A loop-rich protein surface poses an awkward chemical problem: it mixes small nonpolar patches with charged side chains and exposed backbone, and a partner has to cover the former without stranding the latter. Here that surface belonged to a response regulatory domain-containing protein from a Gammaproteobacteria bacterium, and the partner was a helical minibinder of 81 residues.

The target sequence: MGLTILSVIESPAHPKLSNLYKQAGAREIKVNSCRNAIKTLKTCSPDFIVAEFFYGYGNNYAGVNVSNLDVLLSALPRYSPDTRTIIFVLKEEIQYIQKLSELYPIHAAFTHDTPEHAIEHALT

The starting binder: STRERYKRKARRAIRKASGGRRSPSFRKFEKWLLILFEQKSDEQIEEFFNNPDSPIFRDFRERLDPEGAEMLLYVVEEIRQ

The two are predicted to dock like this:
Amino acid sequence: MGLTILSVIESPAHPKLSNLYKQAGAREIKVNSCRNAIKTLKTCSPDFIVAEFFYGYGNNYAGVNVSNLDVLLSALPRYSPDTRTIIFVLKEEIQYIQKLSELYPIHAAFTHDTPEHAIEHALT
Amino acid sequence: STRERYKRKARRAIRKASGGRRSPSFRKFEKWLLILFEQKSDEQIEEFFNNPDSPIFRDFRERLDPEGAEMLLYVVEEIRQ
Repeated sequence: MGLTILSVIESPAHPKLSNLYKQAGAREIKVNSCRNAIKTLKTCSPDFIVAEFFYGYGNNYAGVNVSNLDVLLSALPRYSPDTRTIIFVLKEEIQYIQKLSELYPIHAAFTHDTPEHAIEHALT
Repeated sequence: STRERYKRKARRAIRKASGGRRSPSFRKFEKWLLILFEQKSDEQIEEFFNNPDSPIFRDFRERLDPEGAEMLLYVVEEIRQ
């Protein structure tokens, strides 16, 4: 019985966490976009999603979204209601996490320099 | 510090190249650079900006669209000055 982690990684400098996931006995599914993450959720219910938060990336036409993650996070109750979300956030954008968390459940939020033991603890 | 100087120069260079406008590609590129500055050591950052053959630079460049790649080269040139 192992965890399934859906990793939504876009940036090249994101911490390399695959070894940490392997040591935790988790199966990692890697996708490189929120769109592909949503496709994956239709056929898989991961225990965790690990994603990057970027403020103001959303649908700028309507001004509705806070971030690049809104559409993915809004899809979770329909496709995978028990999935916990872990997000990585820029230090300059930490102030906007509360705005996101008012709309969607967030299990943990980390900066990109967070030590691996804190990330590992969030998976337990 | 060295990080803050590079970060300040990079942001200035992005603004100059965009004429103050912030396309999605420019915003993505800037945020990805900020992740680099938060995650990597001073030595890795120095390698990034001074050695375009380094794995850290190549990895970063490969993930950018053409507009992002042009911006990266412009920023690297500005920082060297």

All structures and effects came from computation, and none from experiment. Each mutant was built on the template, the best binder up to that point, and compared with it.

## Mutant 1

The first edits were Leu34Pro/Ile35Val/Glu38Gln, in the binder's second helix. All three original residues touched the target's Leu90; Ile35 also reached Ala13, Phe54 and His112, and Glu38 hydrogen-bonded to the Lys91 backbone.

The modelled interaction became much weaker, with no reliable placement of the binder. Proline interrupts a helix's backbone hydrogen bonding, which made it the likeliest culprit.

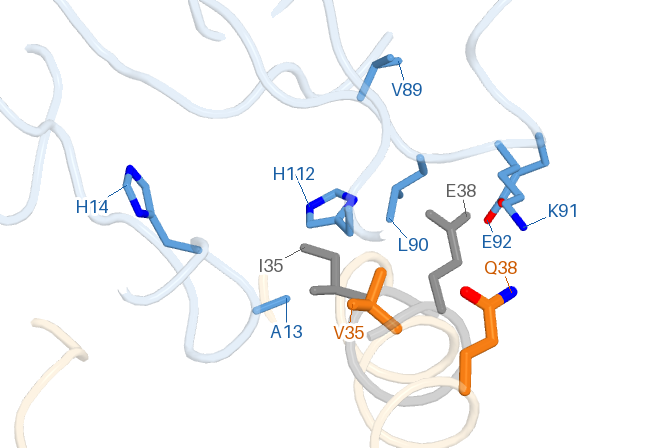
Ile35Val and Glu38Gln near the target's Ala13, Leu90, Lys91 and His112, with old side chains gray, new ones orange and target residues blue. Dashes in these pictures mark polar contacts in a single prediction; only those that persist from model to model count as bonds in the text.

## Mutant 2

Arg27Met/Phe60Leu/Arg63Lys replaced a hydrogen-bond donor to the target's Gly56 backbone and two fourth-helix residues lying against its Pro12.

This greatly weakened the modelled interaction. Leu60 and Lys63 still met Pro12, but Met27 only grazed the target, and the binder's Leu36 and Gln39 lost contact with Ala13 and Pro15. Smaller side chains around Pro12 may have supported that loop less well.

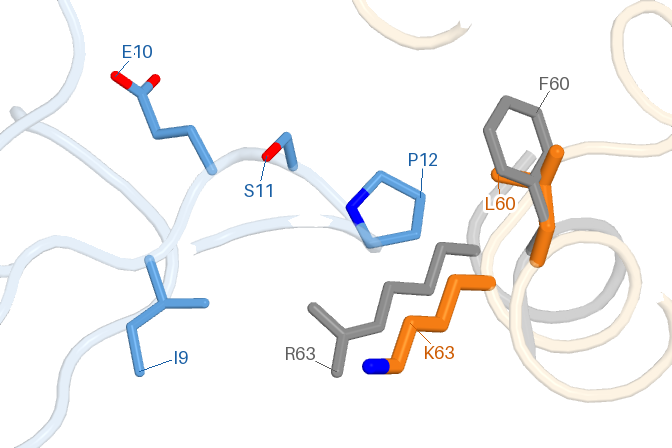
Arg63Lys and Phe60Leu beside target residues Ile9 to Pro12.

## Mutant 3

Next came Lys31Asn/Ile35Phe. Lys31 had touched the target's Phe54 and Leu90, hydrogen-bonded to the Tyr55 backbone and formed a salt bridge with Glu93. Ile35 sat between Ala13, Phe54, Leu90 and His112.

The modelled interaction was far weaker, and no dependable complex emerged. Asparagine lacks lysine's reach and charge, while phenylalanine may have overfilled its pocket; either could have sufficed.

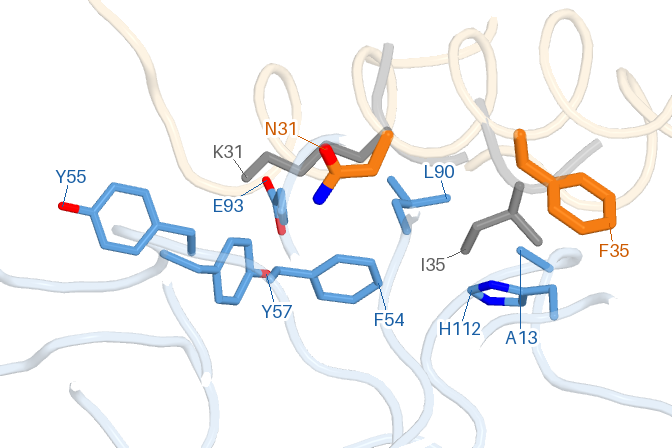
Ile35Phe and Lys31Asn with the target's Ala13, Phe54, Tyr55 and Glu93.

## Mutant 4

Arg27Leu/Lys28Leu/Trp32Met altered the binder's hydrogen bond to Gly56, its contact with Tyr57, and the ring covering the target's Glu10, Ser11 and Pro12, respectively.

A much weaker modelled interaction followed, with the binding position unresolved. Losing a broad ring and two positive charges together was plausibly too much.

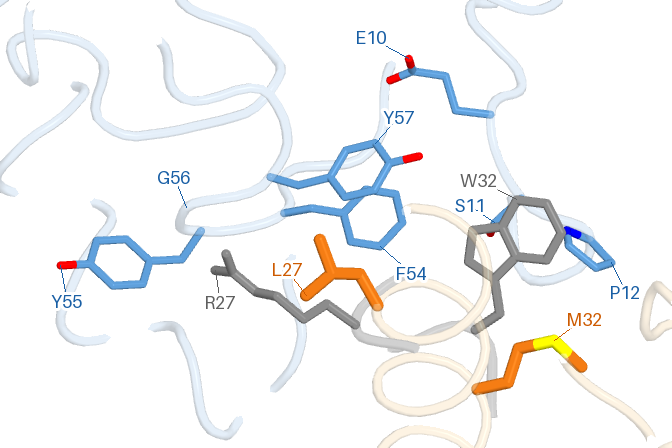
Trp32Met and Arg27Leu near the target's Glu10, Pro12, Gly56 and Tyr57.

## Mutant 5

In Glu38Arg/Gln39Met/Phe60Arg, the outgoing residues had touched the target's Leu90 and Lys91, its Pro15 and His112, and its Pro12, in that order.

The modelled interaction weakened sharply, leaving no trustworthy arrangement to inspect. Arg38 might have been repelled by Lys91, and Arg60 put a charge where a ring had covered proline.

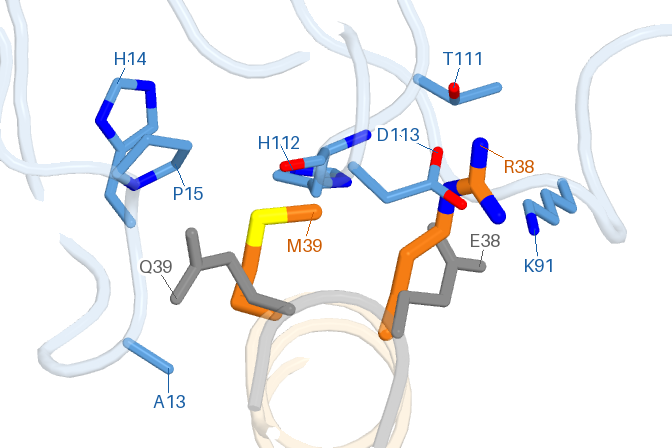
Glu38Arg and Gln39Met, overlaid on the template's pose, near the target's Pro15, Lys91 and His112.

## Mutant 6

Ile35Val/Asp59Gln shortened the side chain lodged among the target's Ala13, Phe54, Leu90 and His112, and neutralized a fourth-helix residue that only brushed Pro12 and Lys16.

The modelled interaction got stronger, and this mutant became the template. Val35 exchanged Leu90 for Ser11, Gln59 settled against Pro12, and the binder's Glu38 gained a hydrogen bond to the His112 backbone, though it also approached the like-charged Asp113. Valine may have let the helix sit closer, but the edits shared the credit.

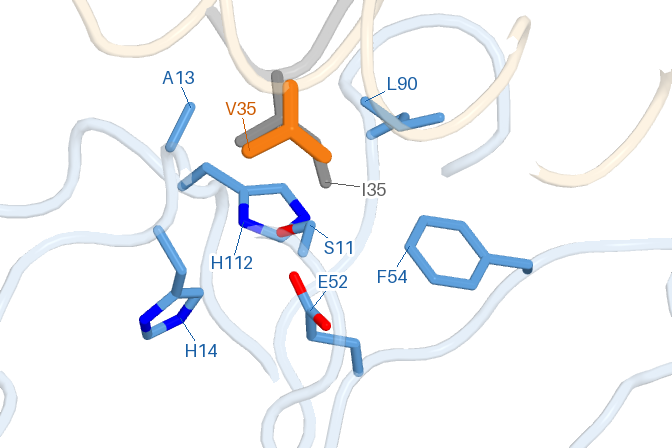
Ile35Val among the target's Ser11, Ala13, Phe54, Leu90 and His112.

## Mutant 7

Trp32Tyr/Glu38Ser changed the ring over the target's Glu10, Ser11 and Pro12, and the glutamate now bonded to the backbones of Lys91 and His112.

The result was a far weaker modelled interaction without a credible pose. Serine was probably too short for those bonds, although that did not establish the cause.

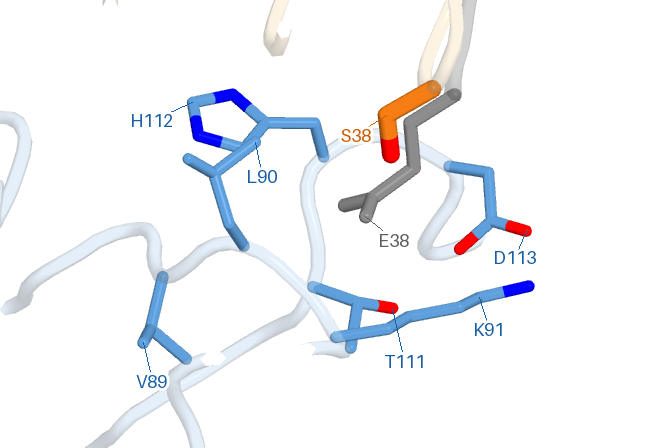
Glu38Ser, overlaid on the template's pose, near the target's Leu90, Lys91, His112 and Asp113.

## Mutant 8

Pro24Tyr/Trp32Phe paired an edit at a residue skimming the target's Tyr57 with another replacement of the ring over Glu10, Ser11 and Pro12.

The modelled interaction got weaker. Tyr24 reached Tyr57 and Gly58, but Phe32 lost Glu10, and the binder's Val35 slipped from Ser11 and His112 toward Leu90. Phenylalanine, having no polar group, may have suited the glutamate's surroundings less well.

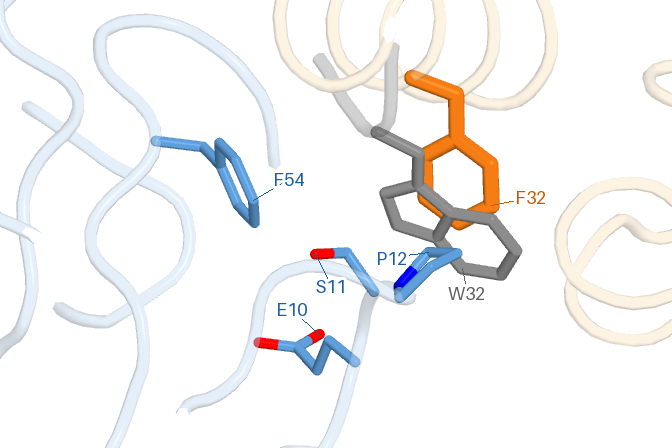
Trp32Phe beside the target's Glu10, Ser11, Pro12 and Phe54.

## Mutant 9

With Pro24Phe/Lys40Thr/Arg63Met, the old residues had made a glancing contact with the target's Tyr57 and firmer ones with Ala13 and Pro12, respectively.

Here the modelled interaction grew much weaker and the binder shifted. Met63 kept Pro12, but Phe24 and Thr40 made no lasting contact, and the binder's Lys31 lost its bonds to Tyr55 and Glu93. That loss probably mattered, though which edit caused the shift was unclear.

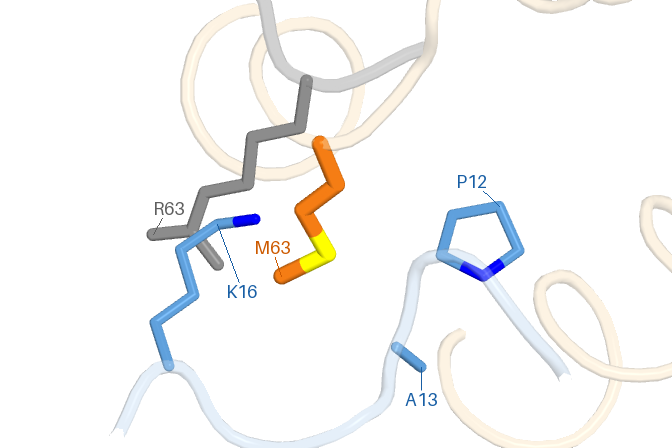
Arg63Met near the target's Pro12, Ala13 and Lys16, with the old binder laid onto the new pose.

## Mutant 10

Arg27Lys/Arg63Gln exchanged two arginines, the first now at the fringe of the target's Gly56 and Tyr57, the second against Pro12.

Mild as the edits looked, the modelled interaction weakened greatly and the pose became uncertain. Every mutant lacking Arg63 had fared badly, hinting that its long, charged side chain mattered near the target's Glu10, but it had never been edited alone.

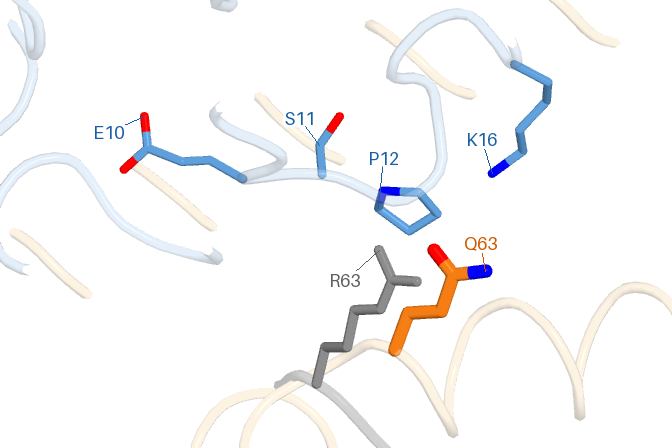
Arg63Gln beside the target's Glu10, Ser11, Pro12 and Lys16.

## Mutant 11

Val35Gln/Arg63Lys edited the valine enclosed by the target's Ser11, Ala13, Phe54 and His112, along with the arginine on Pro12.

No convincing complex formed, and the modelled interaction was much weaker. A longer, polar amide probably fitted the pocket poorly, and lysine may have been an inadequate substitute for arginine.

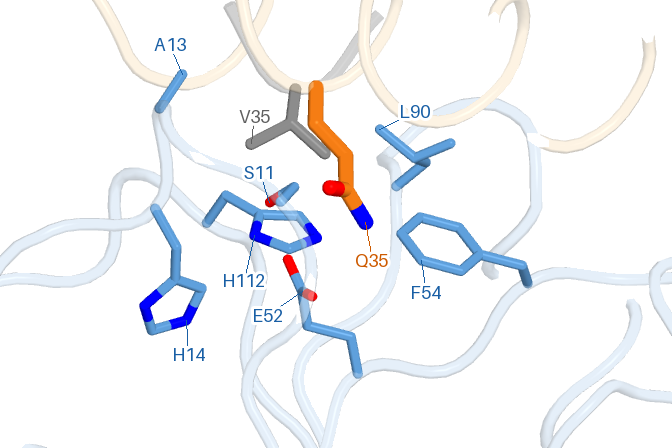
Val35Gln, overlaid on the template's pose, among the target's Ser11, Ala13, Phe54 and His112.

## Mutant 12

Trp32Tyr/Arg61Ala revisited the ring on the target's Glu10, Ser11 and Pro12, and trimmed an arginine with no persistent target contact.

The modelled interaction was essentially unchanged, so the template stayed. Tyr32 kept those contacts and added Phe54, while the binder's Glu38 let go of His112. Tyrosine seemed an adequate replacement, pointing to Glu38Ser, or the pairing, as the trouble in mutant 7.

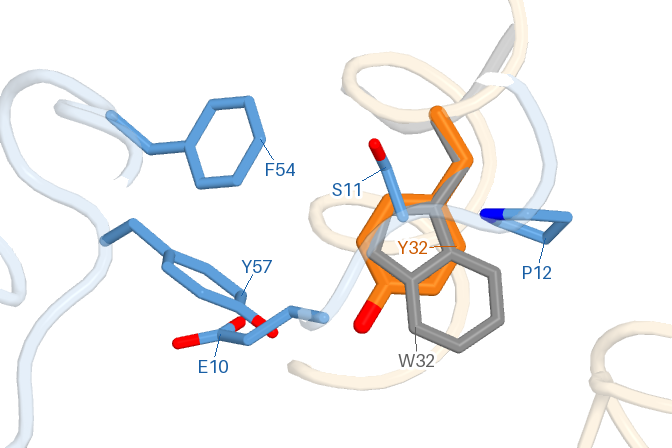
Trp32Tyr with the target's Glu10, Ser11, Pro12 and Phe54.

## Mutant 13

Arg27Gln/Lys28Arg/Gln39Ser followed. Arg27 had hovered near the target's Gly56 and Tyr57, Lys28 had rested on Tyr57, and Gln39 on Pro15 and His112.

These edits made the modelled interaction stronger and were carried forward as the new template. Gln27 and Arg28 behaved like their predecessors, while Ser39 kept both contacts and added a hydrogen bond to the Ala13 backbone. The binder's Glu38 also no longer lay close to Asp113. The new bond and reduced repulsion were plausible explanations, though no edit was isolated.

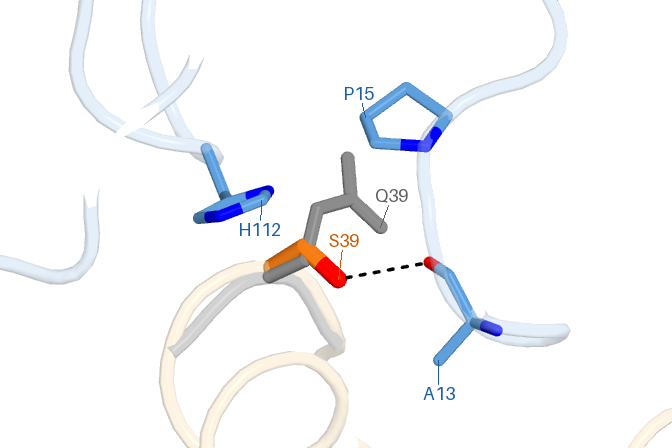
Gln39Ser beside the target's Ala13, Pro15 and His112.

## Mutant 14

Trp32Tyr/Glu38Ser returned on this template, where Trp32 touched the target's Glu10, Ser11, Pro12 and Phe54, and Glu38 touched Leu90 and bonded to the Lys91 backbone.

This time the modelled interaction held about level, and the template was retained. Tyr32 hydrogen-bonded to Glu10, Ser38 made only faint contact, and the binder's Arg11 lost its salt bridge to Glu92. Perhaps Ser39's added bond made Glu38 dispensable; evidently the same edits could behave differently on different templates.

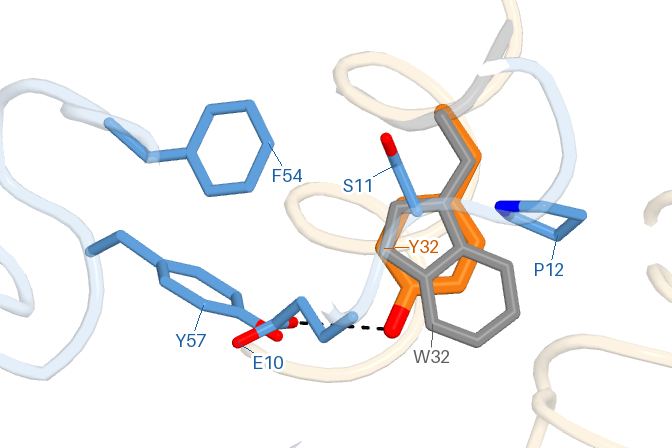
Trp32Tyr near the target's Glu10, Pro12, Phe54 and Tyr57.

## Mutant 15

Leu36Tyr/Lys40Phe/Gln59Asn put rings at two positions touching the target's Ala13, where Lys40 also bonded to the backbone, and shortened the glutamine on Pro12.

The modelled interaction came out weaker. Tyr36 gained Pro12, but Asn59 scarcely reached it, and the hydrogen bonds from binder positions 39 and 40 to Ala13 disappeared. The rings probably crowded this loop, and phenylalanine's side chain could not donate a hydrogen bond.

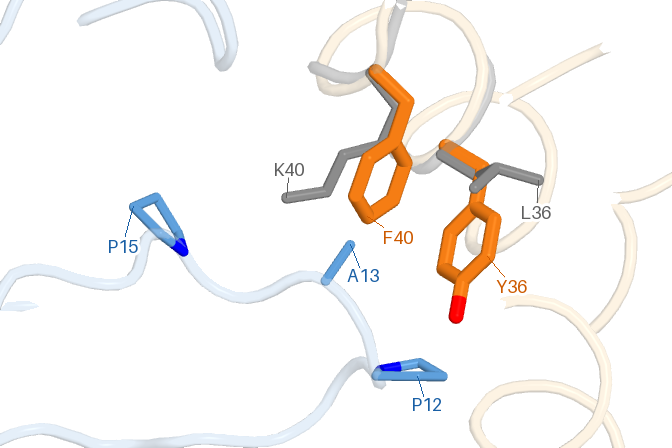
Lys40Phe and Leu36Tyr against the target's Pro12, Ala13 and Pro15.

## Mutant 16

Trp32Tyr/Glu46Val combined the ring swap over the target's Glu10, Ser11, Pro12 and Phe54 with an edit to a third-helix residue lacking regular target contact.

The modelled interaction stayed much the same, as did the choice of template. Tyr32 preserved all four contacts and Val46 made none, while the binder's Ile56 and Gln59 lost Ala13 and Pro12, respectively. Tyrosine again appeared interchangeable with tryptophan.

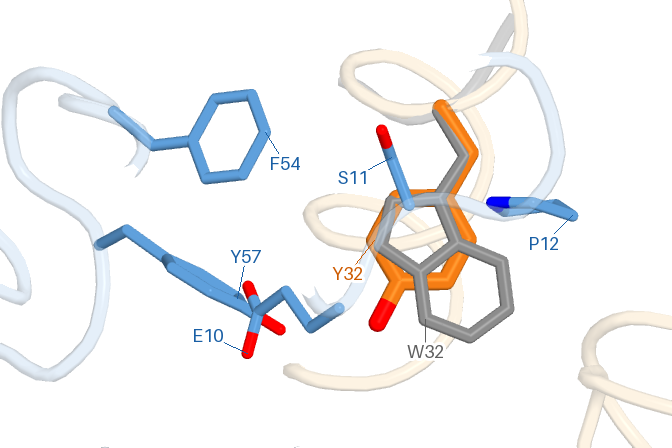
Trp32Tyr facing the target's Glu10, Ser11, Pro12 and Phe54.

## The design and its site

The best design was mutant 13, carrying Arg27Gln/Lys28Arg/Ile35Val/Gln39Ser/Asp59Gln. Its interface was confidently predicted, and its modelled interaction was stronger than the starting binder's.

Its sequence: STRERYKRKARRAIRKASGGRRSPSFQRFEKWLLVLFESKSDEQIEEFFNNPDSPIFRQFRERLDPEGAEMLLYVVEEIRQ

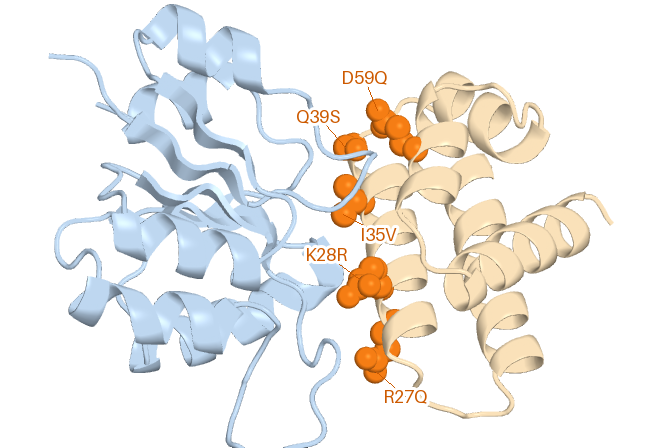
The final complex, with the target pale blue, the binder pale orange and the side chains that differ from the start as orange spheres.

The predictions favored a binder whose second helix carried most of the interface: Lys31 reaching the target's Tyr55 backbone and Glu93, tryptophan or tyrosine at 32 covering Glu10 to Pro12, and a compact valine at 35 between Ala13, Phe54 and His112. They also favored hydrogen-bond donors, Ser39 and Lys40, facing the Ala13 backbone, with Gln59, Phe60 and Arg63 from the fourth helix around Pro12. At the edges, the binder's Arg28 met Tyr57 and Leu34 met Leu90, while the need for Glu38 appeared to depend on the template.

Although every edit was tested in combination, the predictions argued against proline at binder position 34, large or polar residues at 35, added rings at 36 and 40, and replacing Lys31, Phe60 or Arg63.